Student: How does a binder cover a greasy patch while satisfying the charges along its rim? That is the problem on this conserved domain protein from Phascolarctobacterium.

Target: MSNEAHEIKVIMDCLKALEKNTIGGLPEKIQGDITTHAFIAAGSSFIPVPGASAAANVANIWAMYARINSDIGITFSKNILKTVASGVVANLGGYVVLLGAGELLKFIPVFGSFVGAAIESGIAYAITIVSAYVYIKAITLMARKRIDFNNEEKLQHEVDEILRNDKEEIKAMLKEAKNSYKPQK

Starting minibinder: NNKFLLKIADKLFIAIEDVKEFGMDKKDAKVFMLLTKELAKMINKKHPNEELKDKIDELDEYIKDDDVSVDEQFDLMKDTYEAMKKVLLSN

Here is the predicted structure of the unmutated complex.
Amino acid sequence: MSNEAHEIKVIMDCLKALEKNTIGGLPEKIQGDITTHAFIAAGSSFIPVPGASAAANVANIWAMYARINSDIGITFSKNILKTVASGVVANLGGYVVLLGAGELLKFIPVFGSFVGAAIESGIAYAITIVSAYVYIKAITLMARKRIDFNNEEKLQHEVDEILRNDKEEIKAMLKEAKNSYKPQK
Amino acid sequence: NNKFLLKIADKLFIAIEDVKEFGMDKKDAKVFMLLTKELAKMINKKHPNEELKDKIDELDEYIKDDDVSVDEQFDLMKDTYEAMKKVLLSN
Repeated sequence: MSNEAHEIKVIMDCLKALEKNTIGGLPEKIQGDITTHAFIAAGSSFIPVPGASAAANVANIWAMYARINSDIGITFSKNILKTVASGVVANLGGYVVLLGAGELLKFIPVFGSFVGAAIESGIAYAITIVSAYVYIKAITLMARKRIDFNNEEKLQHEVDEILRNDKEEIKAMLKEAKNSYKPQK
Repeated sequence: NNKFLLKIADKLFIAIEDVKEFGMDKKDAKVFMLLTKELAKMINKKHPNEELKDKIDELDEYIKDDDVSVDEQFDLMKDTYEAMKKVLLSN
């Protein structure tokens, strides 16, 4: 009972925070885990290994989802978290291309590799931030629809619906997260 | 620019620890070994060090060896991270 009351309270706090289309109002522990993983993604993007950086970003994100689940007090299998993270990253990558990241990449080769890495780190940062938003929103919608958290196929369905239906909000959040990224020295 | 490289090494190893905690498989470990090796190579090129070179060579061997366990792969990445940290803090 206290675990269920804790889950419900945390989920309702998340739902209230997400009404502002931002992670900034989420419970402090959840917000901290999101930003930690976003900086991890940004940091590891400076290592130039084709293909491996993308796979590492997916792994970082599903580990972030597992951390968020722990903060809420729920559990999903590793396999569903990997699948959800993979799909979210692929969809958000597509939105980043539409926002003109390809034009920035053409500019970067003229100025050298570190400029390209910095832009990639901002992209990795933004994808991680927005992937957390999508995931938490899916969980809050499952709770509002009274879908049991054991129903892992419904988690995937809610994520897919958000990615399809919230396109303009997602694009805006990607822009905002990318623009607010400050590399730490 | 050693502070920047140290921050990258720290962030990478935190990611490795998180994935290990929640269930690192051999595919995850191979990805992280590739990243650890390339970062170590970048650091070793800037500050040549025999211990770090030995770790890079061991990573190359582990990446090719399907029989090395995830725990052994993690331990090597941890040792490599510590070697990178020593080099960056000493220069």

Tutor: Two binder helices lay nonpolar side chains on the patch, while acidic residues meet the target's Arg67 and Lys82. All structures and outcomes here are computed predictions, with nothing measured experimentally.

Student: The binder's Phe22 rests against target Trp62, Ala66 and Arg67. What does F22Y do?

Tutor: Predicted affinity is far lower, and the model cannot place the binder reliably. The added hydroxyl may be costly to bury. The starting design remains our template, the best so far.

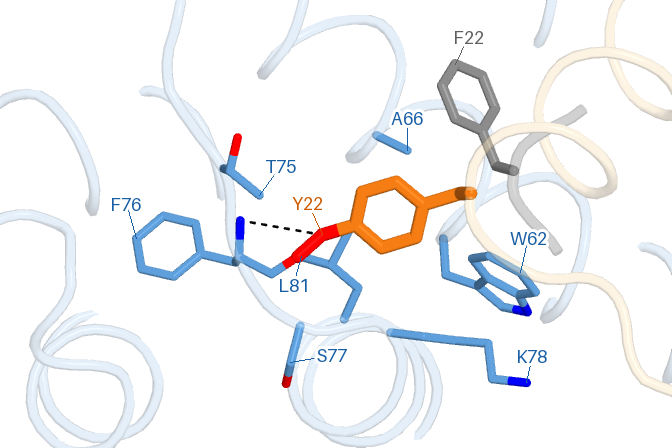
F22Y near target Trp62, Ala66 and Lys78, with the old side chain gray, the new one orange and target residues blue. In every panel, a dashed line is a polar contact in that particular model; the discussion ignores those that don't recur across predictions.

Student: What about K7G, D25L, L35M and L39Q together? On the target, Lys185 meets binder Lys7, Lys82 pairs with Asp25, Ile47 touches both leucines, and Val49 touches Leu35.

Tutor: By the model, this variant is much less likely to bind, and its position is uncertain. A lost salt bridge, a helix loosened by glycine or poorer nonpolar packing could each contribute.

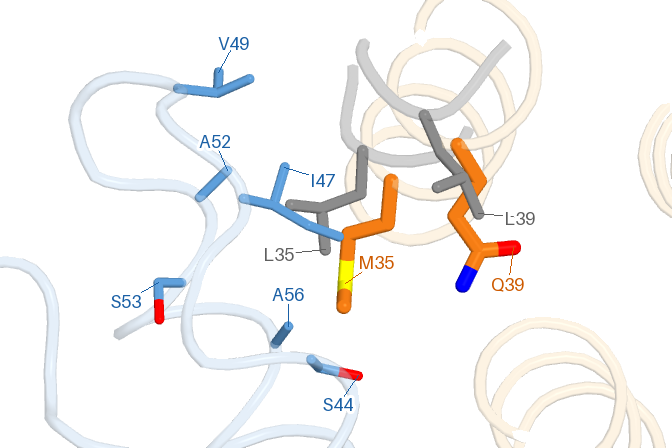
L35M and L39Q near target Ile47, Val49 and Ala52.

Student: And F22I, replacing the ring beside target Trp62, Ala66 and Arg67?

Tutor: Predicted affinity drops, with no dependable binding arrangement. Isoleucine is also nonpolar, so phenylalanine's flat shape probably matters.

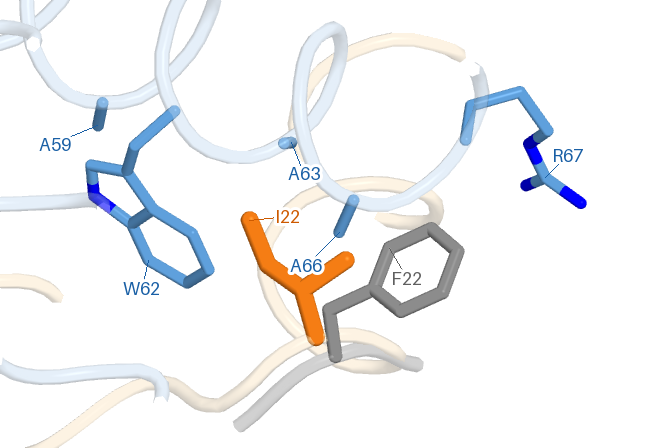
F22I, overlaid on the template's pose, near target Trp62, Ala66 and Arg67.

Student: Binder Leu35 touches target Ile47 and Val49. How does L35R fare?

Tutor: Predicted affinity is about the same, so leucine stays. Arginine hydrogen-bonds to the target backbone at Ser44, Ala52 and Ser53, and binder Met42 reaches target Pro48. Packing lost by the binder's Val31 and Phe32 may offset those gains.

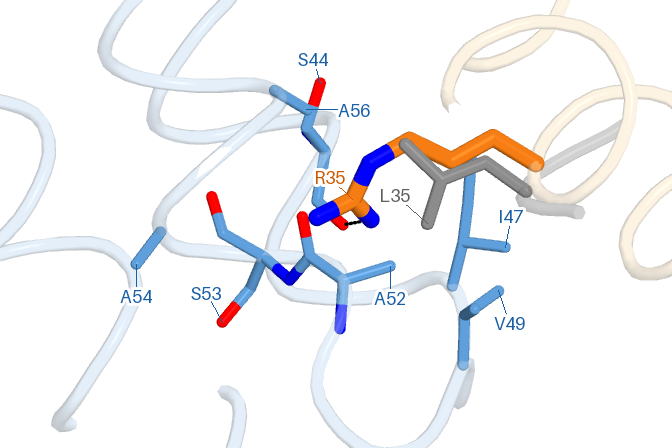
L35R near target Ser44, Ile47, Ala52 and Ser53.

Student: What happens with K11Q, where lysine lies against target Phe39 and Ile40?

Tutor: The model rates it more likely to bind, and it becomes the template. Glutamine keeps target Ile40, leaves Phe39 and hydrogen-bonds to Gln184. Removing a charge from nonpolar surroundings plausibly helps.

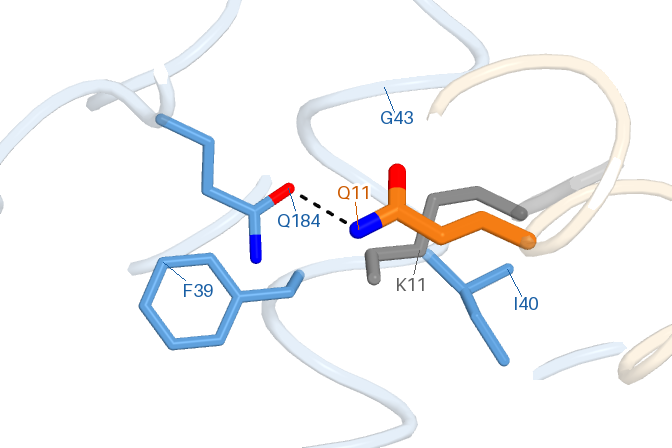
K11Q near target Phe39, Ile40 and Gln184.

Student: On this template, Phe22 touches target Trp62, Ala63, Ala66 and Arg67. What does F22Y do here?

Tutor: Again, predicted affinity is far lower. Tyrosine retains only Ala66 and Arg67, and binder Ile8 loses target Phe46. The hydroxyl seems to disturb how the helix sits.

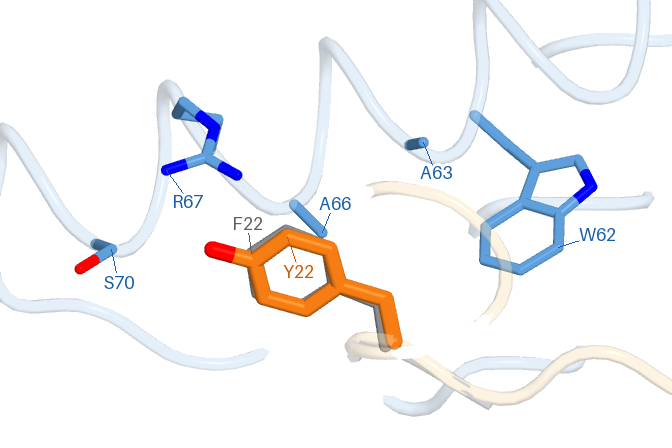
F22Y near target Trp62, Ala63, Ala66 and Arg67.

Student: Consider K7Y, I8F, Q11M and L39F. Binder Lys7 meets target Gln184 and Lys185, while Ile8, Gln11 and Leu39 together cover target Ile40, Phe46, Ile47 and Gln184.

Tutor: Binding becomes much less likely, by the model. Methionine gains target Thr36 and Phe39, but binder Phe8 touches only target Gly43, and binder Phe4 loses target Phe46. The larger rings may crowd the interface, though no single change can be blamed.

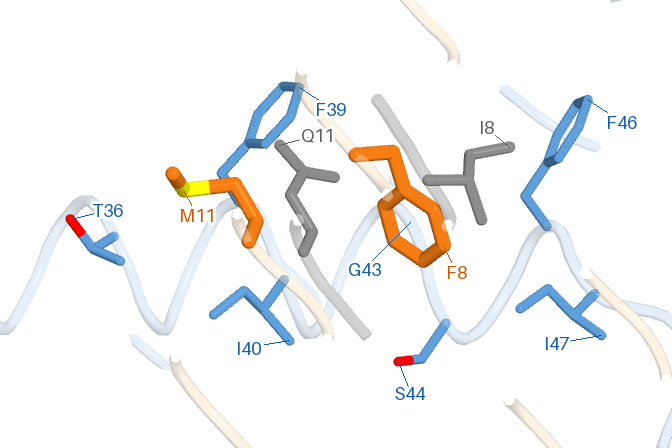
Q11M and I8F near target Phe39, Ile40, Gly43 and Phe46.

Student: What of I8V, A15Y, D18S and L34K? In order, the old residues contact the target's Phe46 and Ile47; Ile40; His37 and Arg67; and Ala52.

Tutor: Predicted affinity falls sharply, leaving no trustworthy contacts to inspect. Serine cannot replace the salt bridge, and tyrosine may be too bulky, but the effects are inseparable.

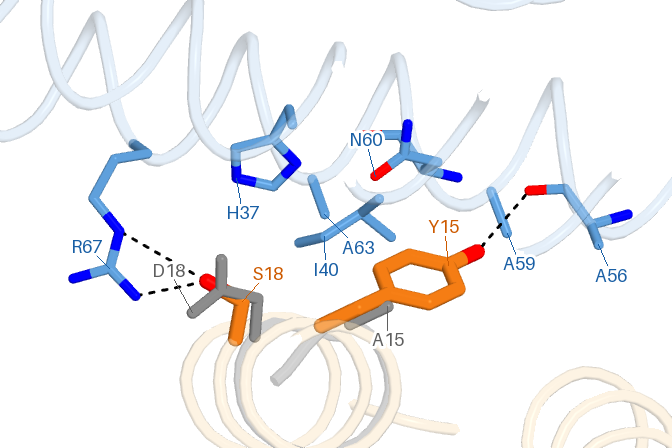
A15Y and D18S near target His37, Ile40, Asn60 and Arg67.

Student: And I8K alone, where isoleucine sits against target Phe46 and Ile47?

Tutor: That variant is less likely to bind, by the model. Lysine touches target Gly43 and Phe46 but loses Ile47. Although the binder's Leu5 and Met42 also reach Phe46, a charge probably suits this greasy spot poorly.

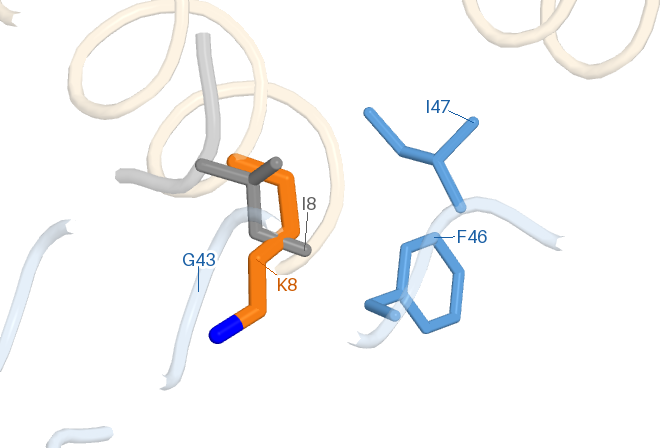
I8K near target Gly43, Phe46 and Ile47.

Student: Binder Asp28 forms a salt bridge with target Lys82. What follows from D28E?

Tutor: Predicted affinity is essentially unchanged, so the template keeps aspartate. Glutamate preserves the bridge, touches target Ala59 and hydrogen-bonds to Trp62. Ordering a longer side chain may cancel the benefit.

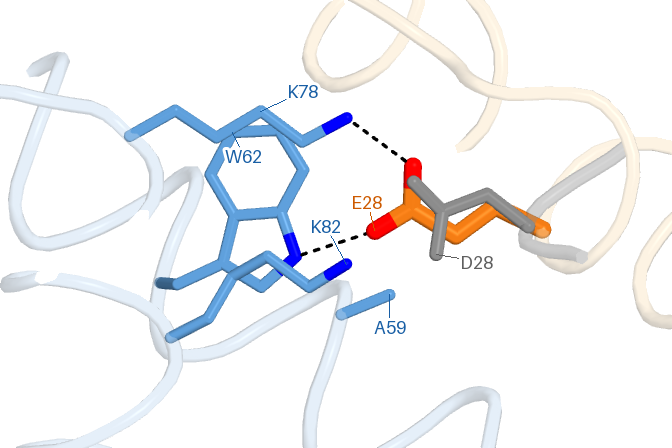
D28E near target Ala59, Trp62 and Lys82.

Student: How about Q11W, I14W, V19M and D28T? The original residues meet, respectively, the target's Ile40 and Gln184; Ile40; Ala59 and Trp62; and Lys82.

Tutor: The model finds binding far less likely and settles on no convincing placement. Two tryptophans might overcrowd Ile40, while threonine gives up a charge pair.

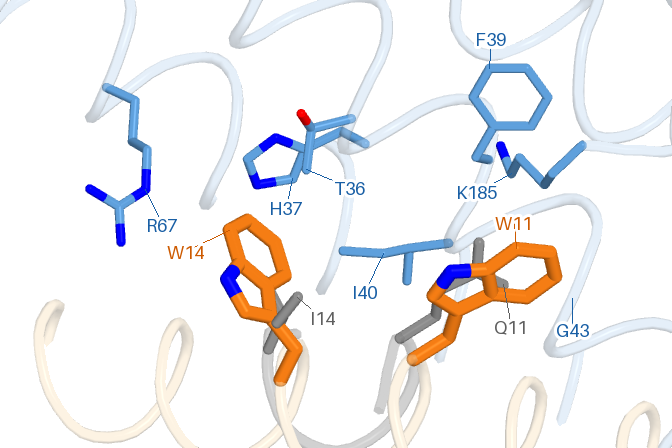
Q11W and I14W near target His37, Phe39 and Ile40.

Student: Binder Val31 lies on target Ala52, Ala55 and Ala56. What does V31I give?

Tutor: Lower predicted affinity. Isoleucine touches the same alanines, so the contacts don't explain the decline.

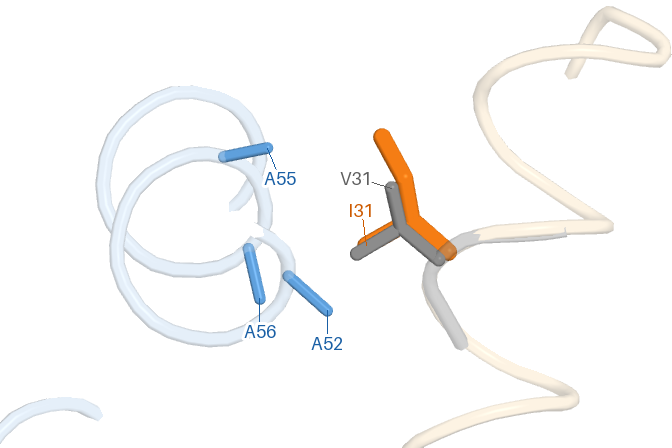
V31I near target Ala52, Ala55 and Ala56.

Student: Take F4L, Q11L, D60E and Y81F. Binder Phe4 touches target Phe46, Gln11 meets target Ile40 and Gln184, and the other two make no consistent target contact.

Tutor: Predicted affinity is higher, and all four changes enter the template. Leu11 lies against target Phe39 and Ile40, while the other new residues have no lasting target partner. Leucine plausibly suits that nonpolar surface, but its contribution isn't isolated.

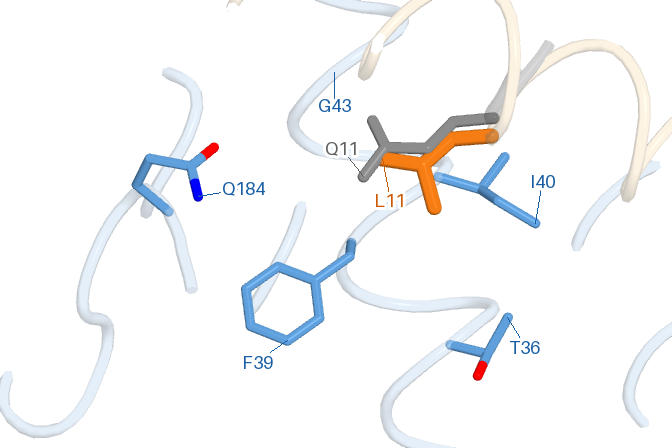
Q11L near target Phe39, Ile40 and Gln184.

Student: Binder Ala15 touches target Ile40. What about A15L?

Tutor: By the model, it is more likely to bind, making it the new template. Leucine keeps Ile40 and reaches target Asn60, perhaps filling spare room. Binder Asp28 gains a salt bridge to target Lys78, although the binder's Val19 and Phe32 lose target Ala59, and its Phe22 loses target Trp62.

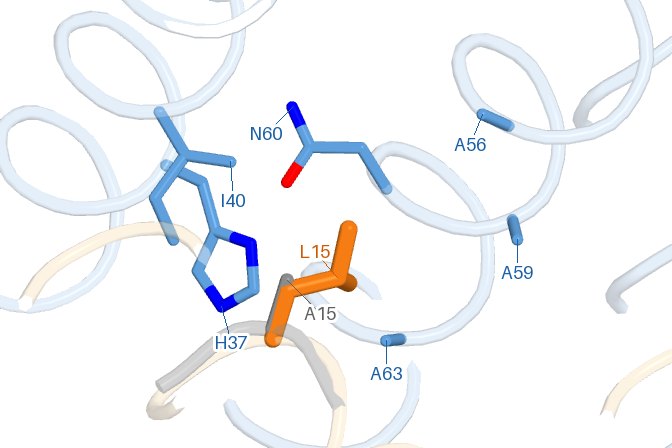
A15L near target Ile40 and Asn60.

Student: Binder Asp18 hydrogen-bonds to target His37 and pairs with Arg67. How does D18L fare?

Tutor: Predicted affinity goes down. Leucine touches Arg67 but makes neither polar interaction, and binder Glu21 also loses its bridge to Arg67. This part of the rim appears to prefer an acid.

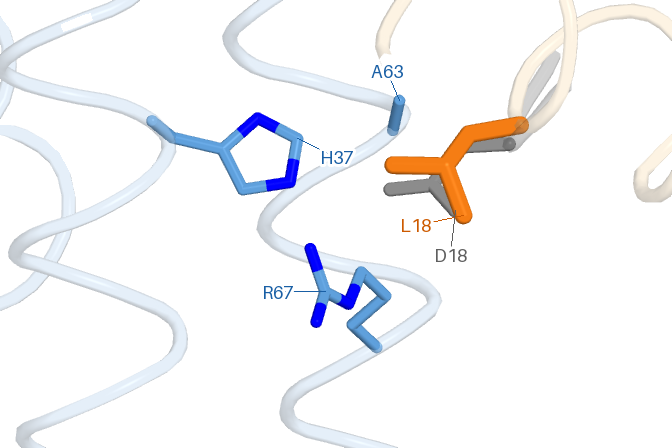
D18L near target His37 and Arg67.

Student: Which design comes out best overall?

Tutor: The one carrying F4L, K11L, A15L, D60E and Y81F, with far higher predicted affinity than the start and a confidently modelled interface.

Its sequence: NNKLLLKIADLLFILIEDVKEFGMDKKDAKVFMLLTKELAKMINKKHPNEELKDKIDELEEYIKDDDVSVDEQFDLMKDTFEAMKKVLLSN

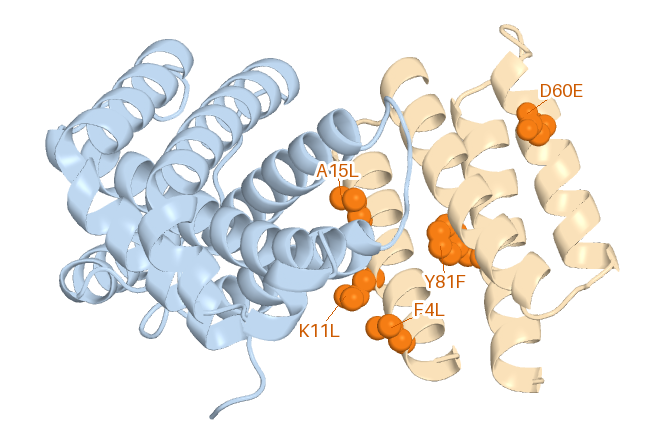
The final complex, with the target pale blue, the binder pale orange and side chains that differ from the start as orange spheres.

Student: So what does this target want from a binder?

Tutor: The predictions favor aliphatic side chains at binder positions 8, 11, 14 and 15, covering target Phe39, Ile40, Phe46 and Ile47. They prefer phenylalanine at 22 and valine at 31, with the binder's Leu34, Leu35 and Leu39 continuing the nonpolar face. At the rim, they favor keeping acids: binder Asp18 and Glu21 for target Arg67, and binder Asp25 and Asp28 for the target's Lys78 and Lys82 region.

They disfavor tyrosine or isoleucine at binder position 22, lysine at 8, isoleucine at 31 and leucine at 18. Combinations adding large aromatic rings along the first helix also fare badly in the model.